This site on a ToxN/AbiQ family toxin from Alkaliphilus oremlandii poses a problem of mixed chemistry. Greasy side chains lie among arginines, glutamines and hydroxyl groups, so a binder must cover nonpolar surface without stranding polar groups that water would otherwise satisfy.

The target sequence: MRLVIQSELGFFLTHFFMGRETMDKLKFYEINTNYIQYLKKYDHRVPNIDYKEHNKFLCGVVLDVNGNKYYAPVSSLCKEQQTNFIIKNNKGKSIASLRLSFMLPVPDRVLTIKNFKDEDYKYRRLLMEELKYLVFCQENGQ

The starting binder, a nanobody: QVQLQESGGGLVQAGGSLRLSCAASGSISSFNSVGWYRQAPGKQREFVAISINGVTKAAGSVKGRFTISRDNAKNTVYLQMNSLEPEDTAVYYCNVEKDFGTYWGQGTQVTVSA

A model of the two together, with the target as the first chain:
């Protein structure tokens, strides 16, 4: 069955807390590594893992609460779970997920828009597919 | 690893209230998300309520009746269930996500009689 019953919570968090008509187009970001190491010292909710792996980039803005913008990691894990927004390719295969449980509120100044052109061809195409799907879902309320 | 144990389930009359508790082996202040899910016989497990980074949400079917909360001093997650209906009969599970891991409790039975 290829009807995608996306996590109601994942879609809901994006729309409920950002307001219906104020969401900017989703983008992928890298976070300043010194900043994330600083956060780990003071915020135990920041995952205790190495963000240096290039698979630990963020997608946002997924939630905006009174100007506090939240960004969620993109992961190759495709486990169906209410807090995972599953990312699919154009053939309906699950290829990644947006892990909403691990969203972080961070200021814009510590983020850099992820540049796909610096990645090898295979990875760049994967990133383009993932972002295309997420933007499509954002624009169509899915 | 996080170990979770639910308690507080039982038999209650429709219209009644019940508070479920979830005790955790790690500090709940470090959890990325805490949540409650339920599964009735013959049905898929369904979302009930969640708290992510202090922001809470309940499923539409329980909105206004069920409230998730945390008590950091007691290291316990709660689900306050009010105005219970027979349709709320299910096994209720505590769920936690921490450090990209996902953890489940064993569940506690809630039965709502007419």
């Amino acid at each position: 069955m290829r009807l995608v019953i996306q996590s109601e919570l994942g879609f809901f968090l994006t729309h409920f807390f950002m307001g219906r008509e104020t969401m900017d187009k989703l983008k992928f970001y890298e976070i300043n590594t010194n900043y994330i190491q600083y956060l780990k010292k003071y915020d135990h909710r920041v995952p205790n893992i190495d963000y240096k792996e290039h698979n630990k980039f963020l997608c946002g803005v997924v939630l905006d609460v009174n100007g506090n913008k939240y960004y969620a990691p993109v992961s190759s894990l495709c486990k169906e779970q209410q807090t995972n927004f599953i990312i699919k390719n154009n053939k309906g295969k699950s290829i990644a997920s947006l892990r909403l449980s691990f969203m972080l509120p961070v200021p814009d100044r510590v983020l850099t828009i992820k540049n796909f052109k610096d990645e090898d061809y295979k990875y760049r195409r994967l990133l383009m597919e993932e972002l295309k799907y997420l933007v499509f879902c954002q624009e169509n309320g899915q | 690893q996080v170990q979770l144990q639910e308690s507080g389930g039982g038999l209650v009359q429709a219209g009644g209230s019940l508070r479920l508790s979830c005790a955790a082996s790690g500090s709940i202040s470090s959890f990325n998300s805490v949540g409650w899910y339920r599964q009735a016989p013959g049905k898929q497990r369904e979302f009930v309520a969640i708290s992510i980074n202090g922001v809470t949400k309940a499923a539409g079917s329980v909105k206004g009746r069920f409230t998730i909360s945390r008590d950091n001093a007691k290291n316990t997650v709660y689900l306050q269930m009010n105005s219970l209906e027979p349709e709320d009969t299910a096994v209720y599970y505590c769920n936690v996500e921490k450090d990209f891991g996902t953890y489940w409790g064993q569940g506690t039975q809630v039965t709502v009689s007419a």

Residues are numbered sequentially along each chain, not by an antibody scheme. All structures and binding outcomes here are predicted, and none is measured. Each round edits the incumbent, the best binder so far.

## Round 1: Ser33Asp

Carrying Ser33Asp, the binder is predicted to bind much less readily. The original serine, in CDR1, hydrogen-bonds to target Ser101, whereas the variant finds no reliable pose. A larger, charged group probably fits poorly here. The incumbent stands.

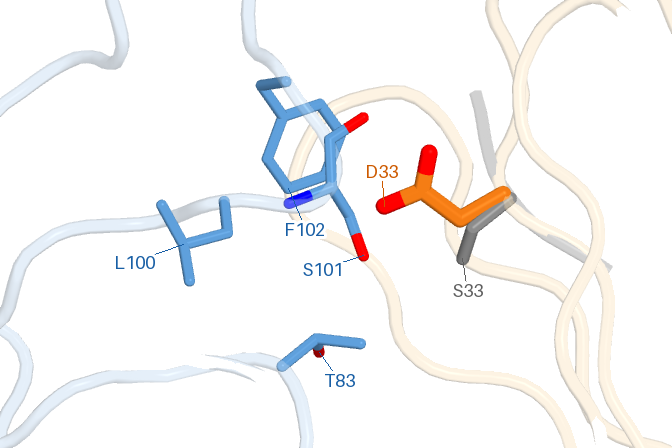
Ser33Asp overlaid on the earlier pose near target Thr83 and Ser101, with the old side chain gray, the new one orange and target residues blue. Dashes in these pictures mark polar contacts in a single prediction; the text counts only contacts that most of the models share.

## Round 2: Ser33Leu/Asp99Glu

With Ser33Leu/Asp99Glu installed, the model expects an inferior binder, and the pair is dropped. Leucine cannot reproduce the serine's hydrogen bond, and glutamate lengthens a CDR3 side chain that bonded to the backbone of target Asn48. No credible complex forms, and either edit could be responsible.

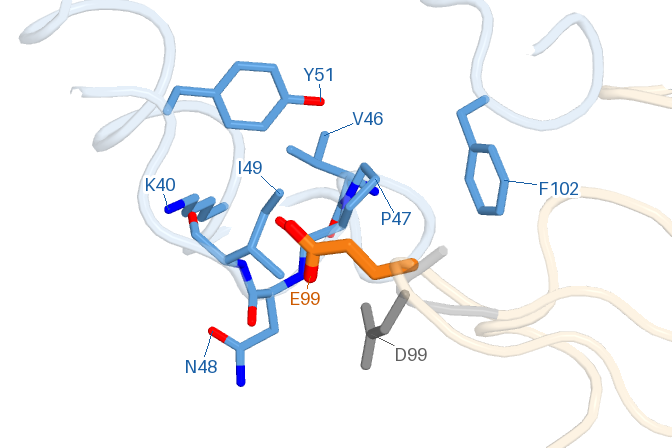
Asp99Glu overlaid on the earlier pose, beside target Pro47 and Asn48.

## Round 3: Ser33Leu/Lys57Pro/Phe100Tyr

If we introduce Ser33Leu/Lys57Pro/Phe100Tyr, we see looser predicted binding. The pose shifts, with Leu33 against target Thr83 and Pro57, in CDR2, against target Phe12 and Phe16. In CDR3, Tyr100 leaves the phenylalanine's partners, target Pro47 and Phe102, for Leu77, Lys79, Gln81 and Arg99. Binder Glu97 loses its salt bridge to that arginine, which may outweigh the new contacts. Nothing is kept.

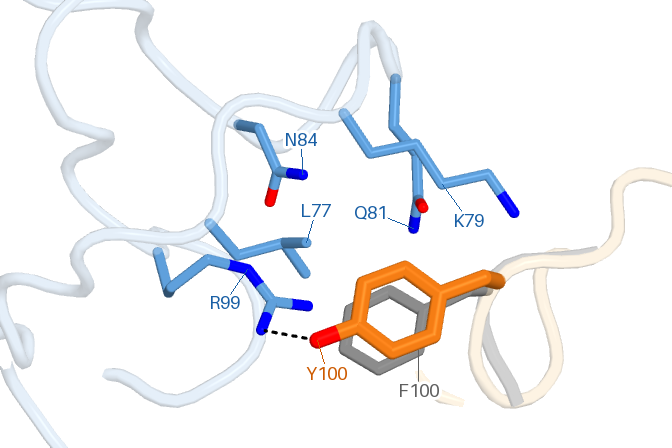
Phe100Tyr, with the old binder laid onto the new pose, near target Leu77, Lys79, Gln81 and Arg99.

## Round 4: Glu97Arg/Asp99Gly

Given Glu97Arg/Asp99Gly, the binder is computed to engage far less readily, and both edits are discarded. Glu97 in CDR3 paired with target Arg99 and hydrogen-bonded to target Gln81, Thr83 and Ser101. Charge reversal plausibly explains why no stable pose emerges, though glycine also removes the side chain that held target Asn48.

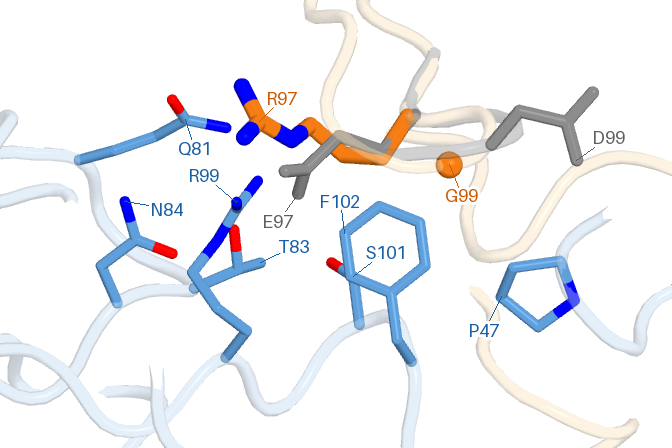
Glu97Arg/Asp99Gly overlaid on the earlier pose, near target Pro47, Gln81, Arg99 and Ser101.

## Round 5: Ser29Asp/Asn53Leu/Phe100Met

With Ser29Asp/Asn53Leu/Phe100Met in place, the prediction is a superior binder, which becomes the incumbent. The pose shifts. In CDR2, Leu53 trades the asparagine's hydrogen bond to target Arg45 for packing against target Leu9 and Met103. Met100 retains target Pro47 and Phe102, adds Pro73 and Arg99, and bonds to that arginine through its own backbone. Position 29, in CDR1, only grazes target Arg45 before and after. Better nonpolar fit seems likely, but no single edit can be credited.

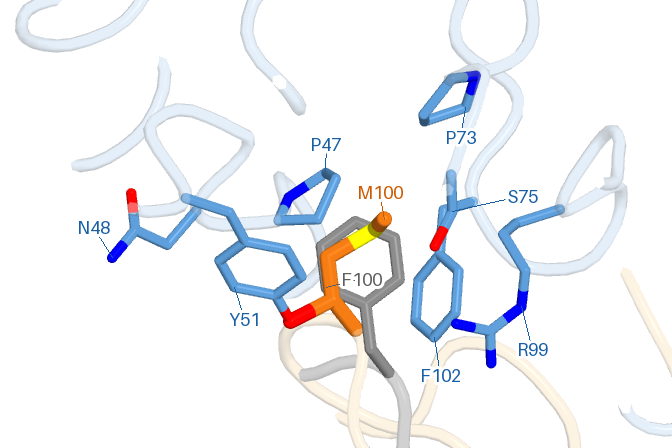
Phe100Met among target Pro47, Pro73, Arg99 and Phe102.

## Round 6: Ser33Pro/Gly54Thr

Introducing Ser33Pro/Gly54Thr gives much looser predicted binding, so the incumbent remains. Proline removes the hydroxyl that bonded to target Ser101, while threonine replaces a CDR2 glycine with no steady target contact. Both restrict the backbone, which may be why the variant lacks a dependable pose.

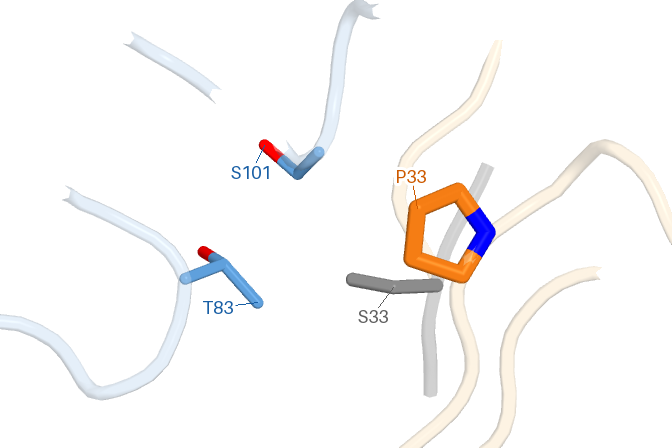
Ser33Pro beside target Thr83 and Ser101.

## Round 7: Glu97Asp

Bearing Glu97Asp, the binder is expected to bind more readily, and the edit is carried forward. Aspartate preserves the salt bridge to target Arg99 and the hydrogen bonds to Thr83 and Ser101, and adds one to Gln81, which glutamate no longer made in this pose. Binder Asn32 also gains a bond to the backbone of target Ser101. The shorter acid apparently seats the same charge more snugly.

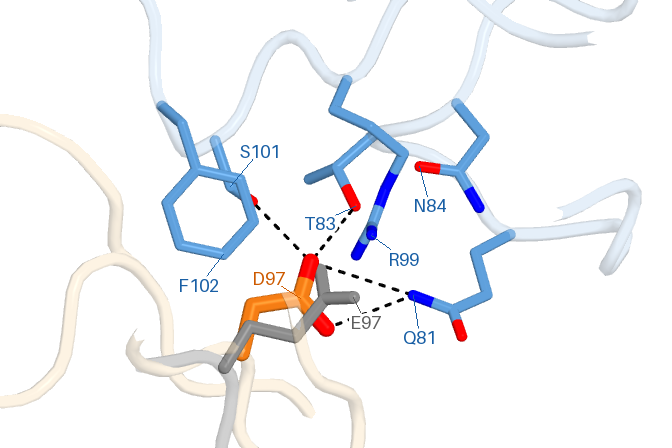
Glu97Asp among target Gln81, Thr83, Arg99 and Ser101.

## Round 8: Phe31Gln/Lys57Thr

With Phe31Gln/Lys57Thr installed, the model yields a markedly inferior binder, and neither edit is retained. Phe31 in CDR1 merely brushed target Arg45, while Lys57 packed against target Thr14 and hydrogen-bonded to it. The variant has no trustworthy pose, and this round cannot divide the blame.

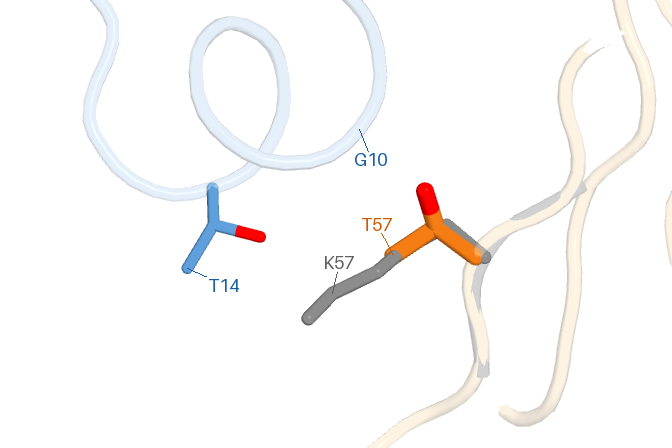
Lys57Thr overlaid on the earlier pose, near target Gly10 and Thr14.

## Round 9: Asp29Glu/Lys57Gln/Gly101Phe

If we make Asp29Glu/Lys57Gln/Gly101Phe, predicted binding loosens, and the incumbent stays. Gln57 hydrogen-bonds to target Thr14 and Gln82 but lacks the lysine's packing. Glu29 and Phe101, the latter in CDR3, make only glancing contact, like their predecessors. Elsewhere, binder Asn32 loses its bond to target Ser101, and binder Thr102 and Trp104 stop packing on target Gln81, suggesting less well seated loops.

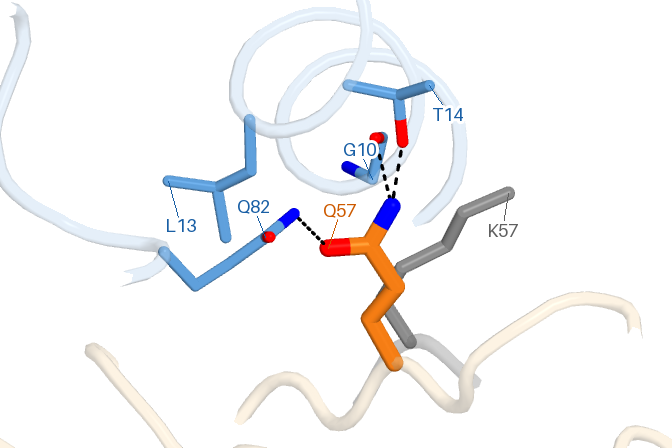
Lys57Gln near target Thr14 and Gln82.

## Round 10: Asn95Leu/Gly101Tyr

Carrying Asn95Leu/Gly101Tyr, the binder is predicted to bind far less readily, and the pair is set aside. Leu95 in CDR3 loses the asparagine's faint contact with target Gln81, and Tyr101 just skims target Phe102. Again Asn32 and Trp104 release target Ser101 and Gln81, respectively. An aromatic ring at binder position 101 may disturb the loop, though the contacts do not explain so large a loss.

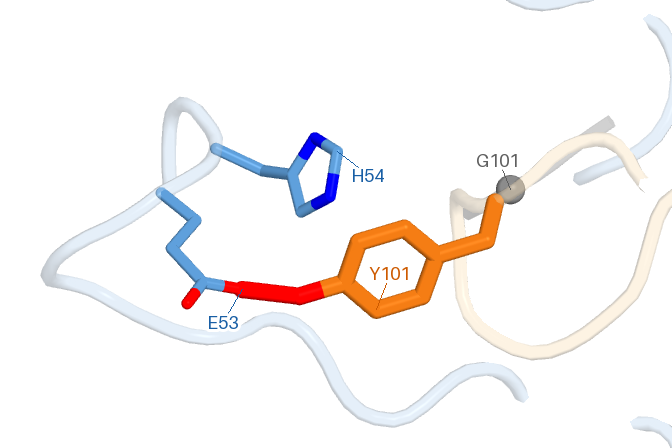
Gly101Tyr with target Glu53 and His54.

## Round 11: Ile50Phe/Ile52Glu/Lys98Tyr

With Ile50Phe/Ile52Glu/Lys98Tyr in place, we expect a greatly inferior binder, and none is adopted. The CDR2 isoleucines, 50 and 52, rested on target Thr83 and Ser101, respectively, while Lys98 in CDR3 scarcely reached target Phe102. No convincing pose survives, perhaps because bulk and charge intrude on a close fit.

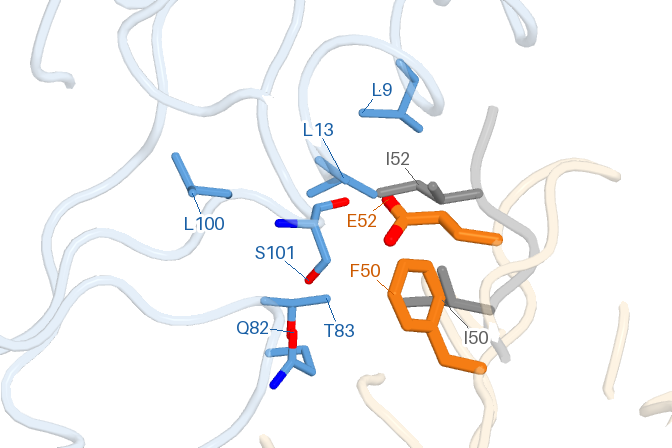
Ile50Phe/Ile52Glu near target Leu13, Gln82, Thr83 and Ser101.

## Round 12: Ile52Thr/Thr102Ser

Introducing Ile52Thr/Thr102Ser produces tighter predicted binding and a new incumbent. Position 52 moves from target Ser101 to Thr83. In CDR3, Ser102 keeps the threonine's hydrogen bond to target Gln81 without its packing, and binder Gly101 gains a backbone bond to target Arg99. The smaller side chains may together let the loops settle. Binder Ser33 loses its bond to target Ser101, so that bond appears dispensable.

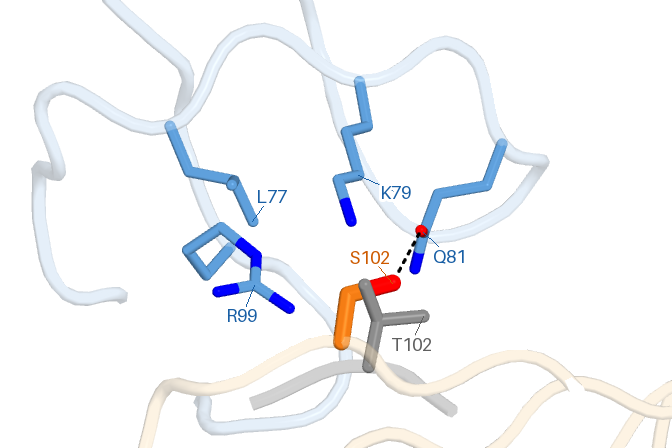
Thr102Ser beside target Lys79, Gln81 and Arg99.

## Round 13: Asp97Ser

Given Asp97Ser, the binder is computed to bind much less readily, so aspartate stays. Serine can neither form the salt bridge to target Arg99 nor readily span target Gln81, Thr83 and Ser101, and no reliable pose remains. Taken with the glutamate and arginine variants, this points to a need for negative charge.

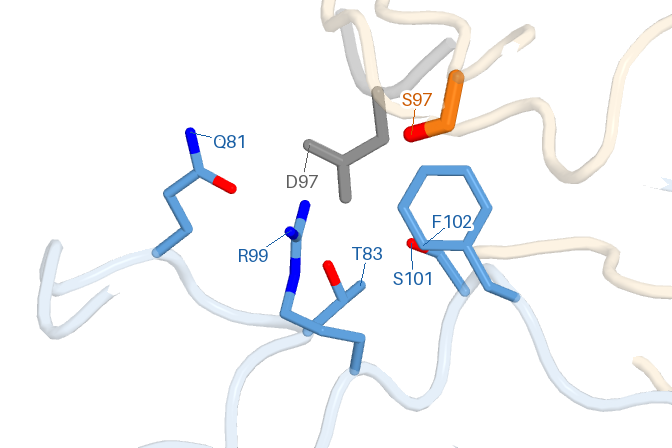
Asp97Ser among target Gln81, Thr83, Arg99 and Ser101.

## Round 14: Phe31Glu/Asn32Leu

With Phe31Glu/Asn32Leu installed, the prediction is an inferior binder, leaving the incumbent in place. Glu31 gains a salt bridge to target Arg45 but approaches the like charge of target Asp43. Asn32 in CDR1 bonded to the backbones of target Arg45 and Ser101 and packed against Phe102, whereas leucine only grazes His44 and Arg45. The new ion pair seemingly cannot repay these costs.

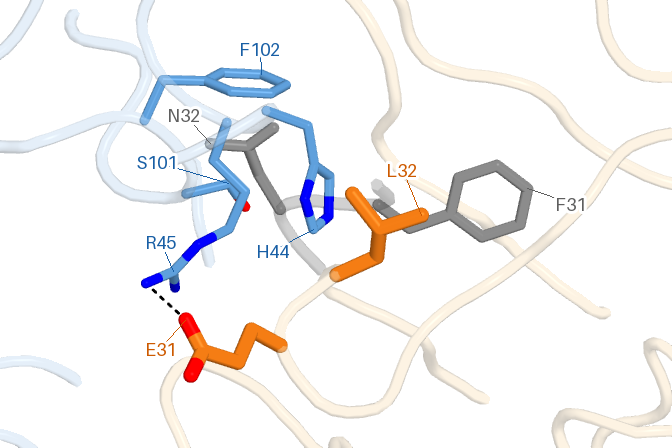
Phe31Glu/Asn32Leu near target His44, Arg45, Ser101 and Phe102.

## Round 15: Asn32Ile

If we introduce Asn32Ile, we see far looser modelled binding, and the edit is rejected. Isoleucine lacks the amide that linked the backbones of target Arg45 and Ser101, and the variant finds no credible pose. As with leucine, hydrocarbon appears a poor substitute for those hydrogen bonds.

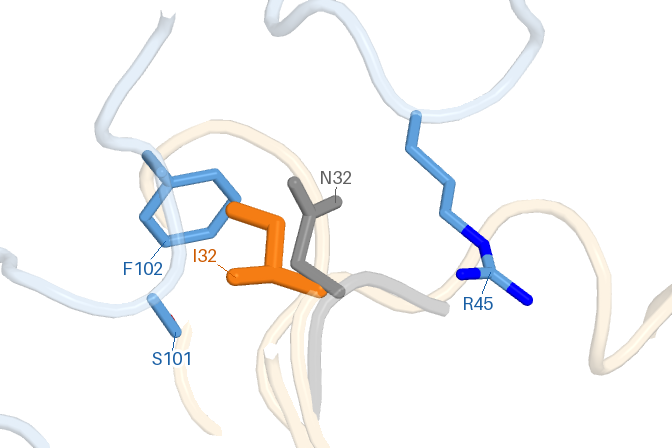
Asn32Ile overlaid on the earlier pose, near target Arg45, Ser101 and Phe102.

## Round 16: Lys57Thr

Bearing Lys57Thr, the binder is predicted to bind more readily and becomes the incumbent. Threonine packs on target Thr14 as lysine did, while binder Thr52 gains target Leu13 and Trp104 regains target Gln81, although Leu53 and Val55 lose some packing. A compact side chain may suit this helix face. The loss in round 8 therefore probably reflects Phe31Gln or the different background.

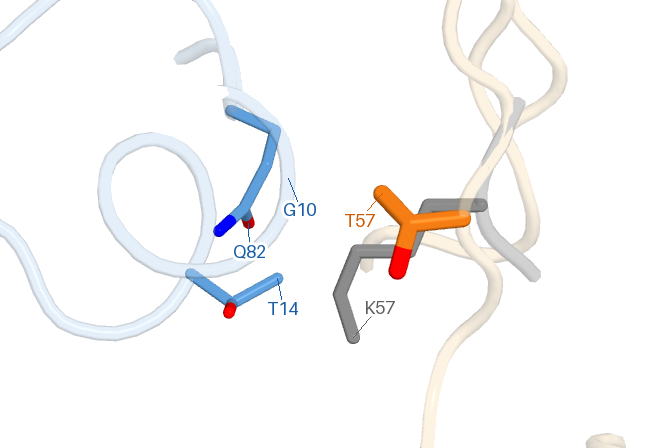
Lys57Thr beside target Gly10, Thr14 and Gln82.

## Round 17: Val55Ser/Met100Ile/Ser102Asp

With Val55Ser/Met100Ile/Ser102Asp in place, the model expects a much inferior binder, and the set is dropped. Val55 in CDR2 lay against target Gln6, Met100 reached between target Pro47, Pro73, Arg99 and Phe102, and Ser102 bonded to target Lys79 and Gln81. Lost packing, branching or added charge could each explain the absence of a dependable pose.

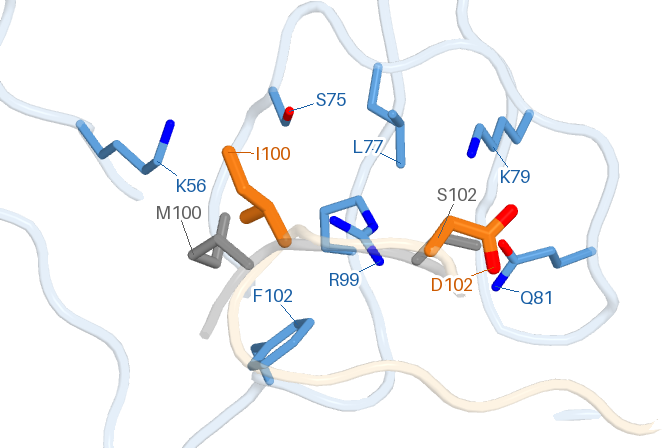
Met100Ile/Ser102Asp overlaid on the earlier pose, near target Lys79, Gln81, Arg99 and Phe102.

## What the target asks of a binder

The best design is the incumbent from round 16, carrying Ser29Asp/Ile52Thr/Asn53Leu/Lys57Thr/Glu97Asp/Phe100Met/Thr102Ser. Its interface is confidently modelled, and it is predicted to bind far better than the starting nanobody.

Its sequence: QVQLQESGGGLVQAGGSLRLSCAASGSIDSFNSVGWYRQAPGKQREFVAISTLGVTTAAGSVKGRFTISRDNAKNTVYLQMNSLEPEDTAVYYCNVDKDMGSYWGQGTQVTVSA

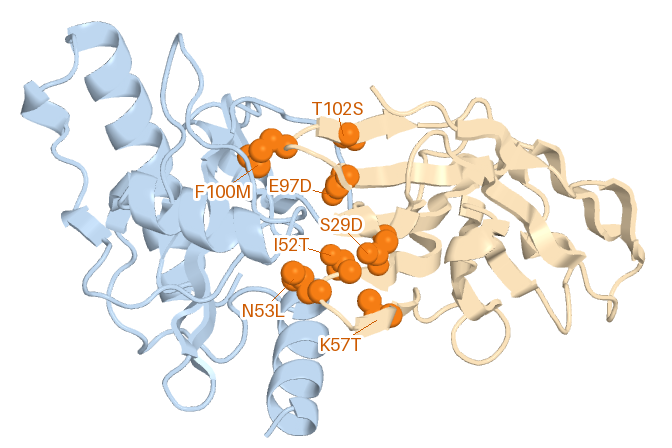
The final complex, with the target pale blue, the binder pale orange and side chains that differ from the start as orange spheres.

The predictions favor a short acid at binder position 97, facing target Arg99, Gln81, Thr83 and Ser101, and asparagine at 32, bridging the backbones of target Arg45 and Ser101. Single edits support both choices, as they do threonine at 57 against target Thr14.

Grouped edits suggest, less firmly, a flexible methionine at binder position 100 against target Pro47, Pro73 and Phe102, leucine at 53 against target Leu9 and Met103, and small hydroxyl-bearing residues at 52 and 102. The framework's Tyr37, Phe47 and Trp104 complete the interface over target Gln81 and Gln82.

The predictions argue against removing the charge at binder position 97, making 32 hydrophobic or placing an acid at 33. More tentatively, they favor keeping position 33 small and avoiding aromatic rings in place of Gly101.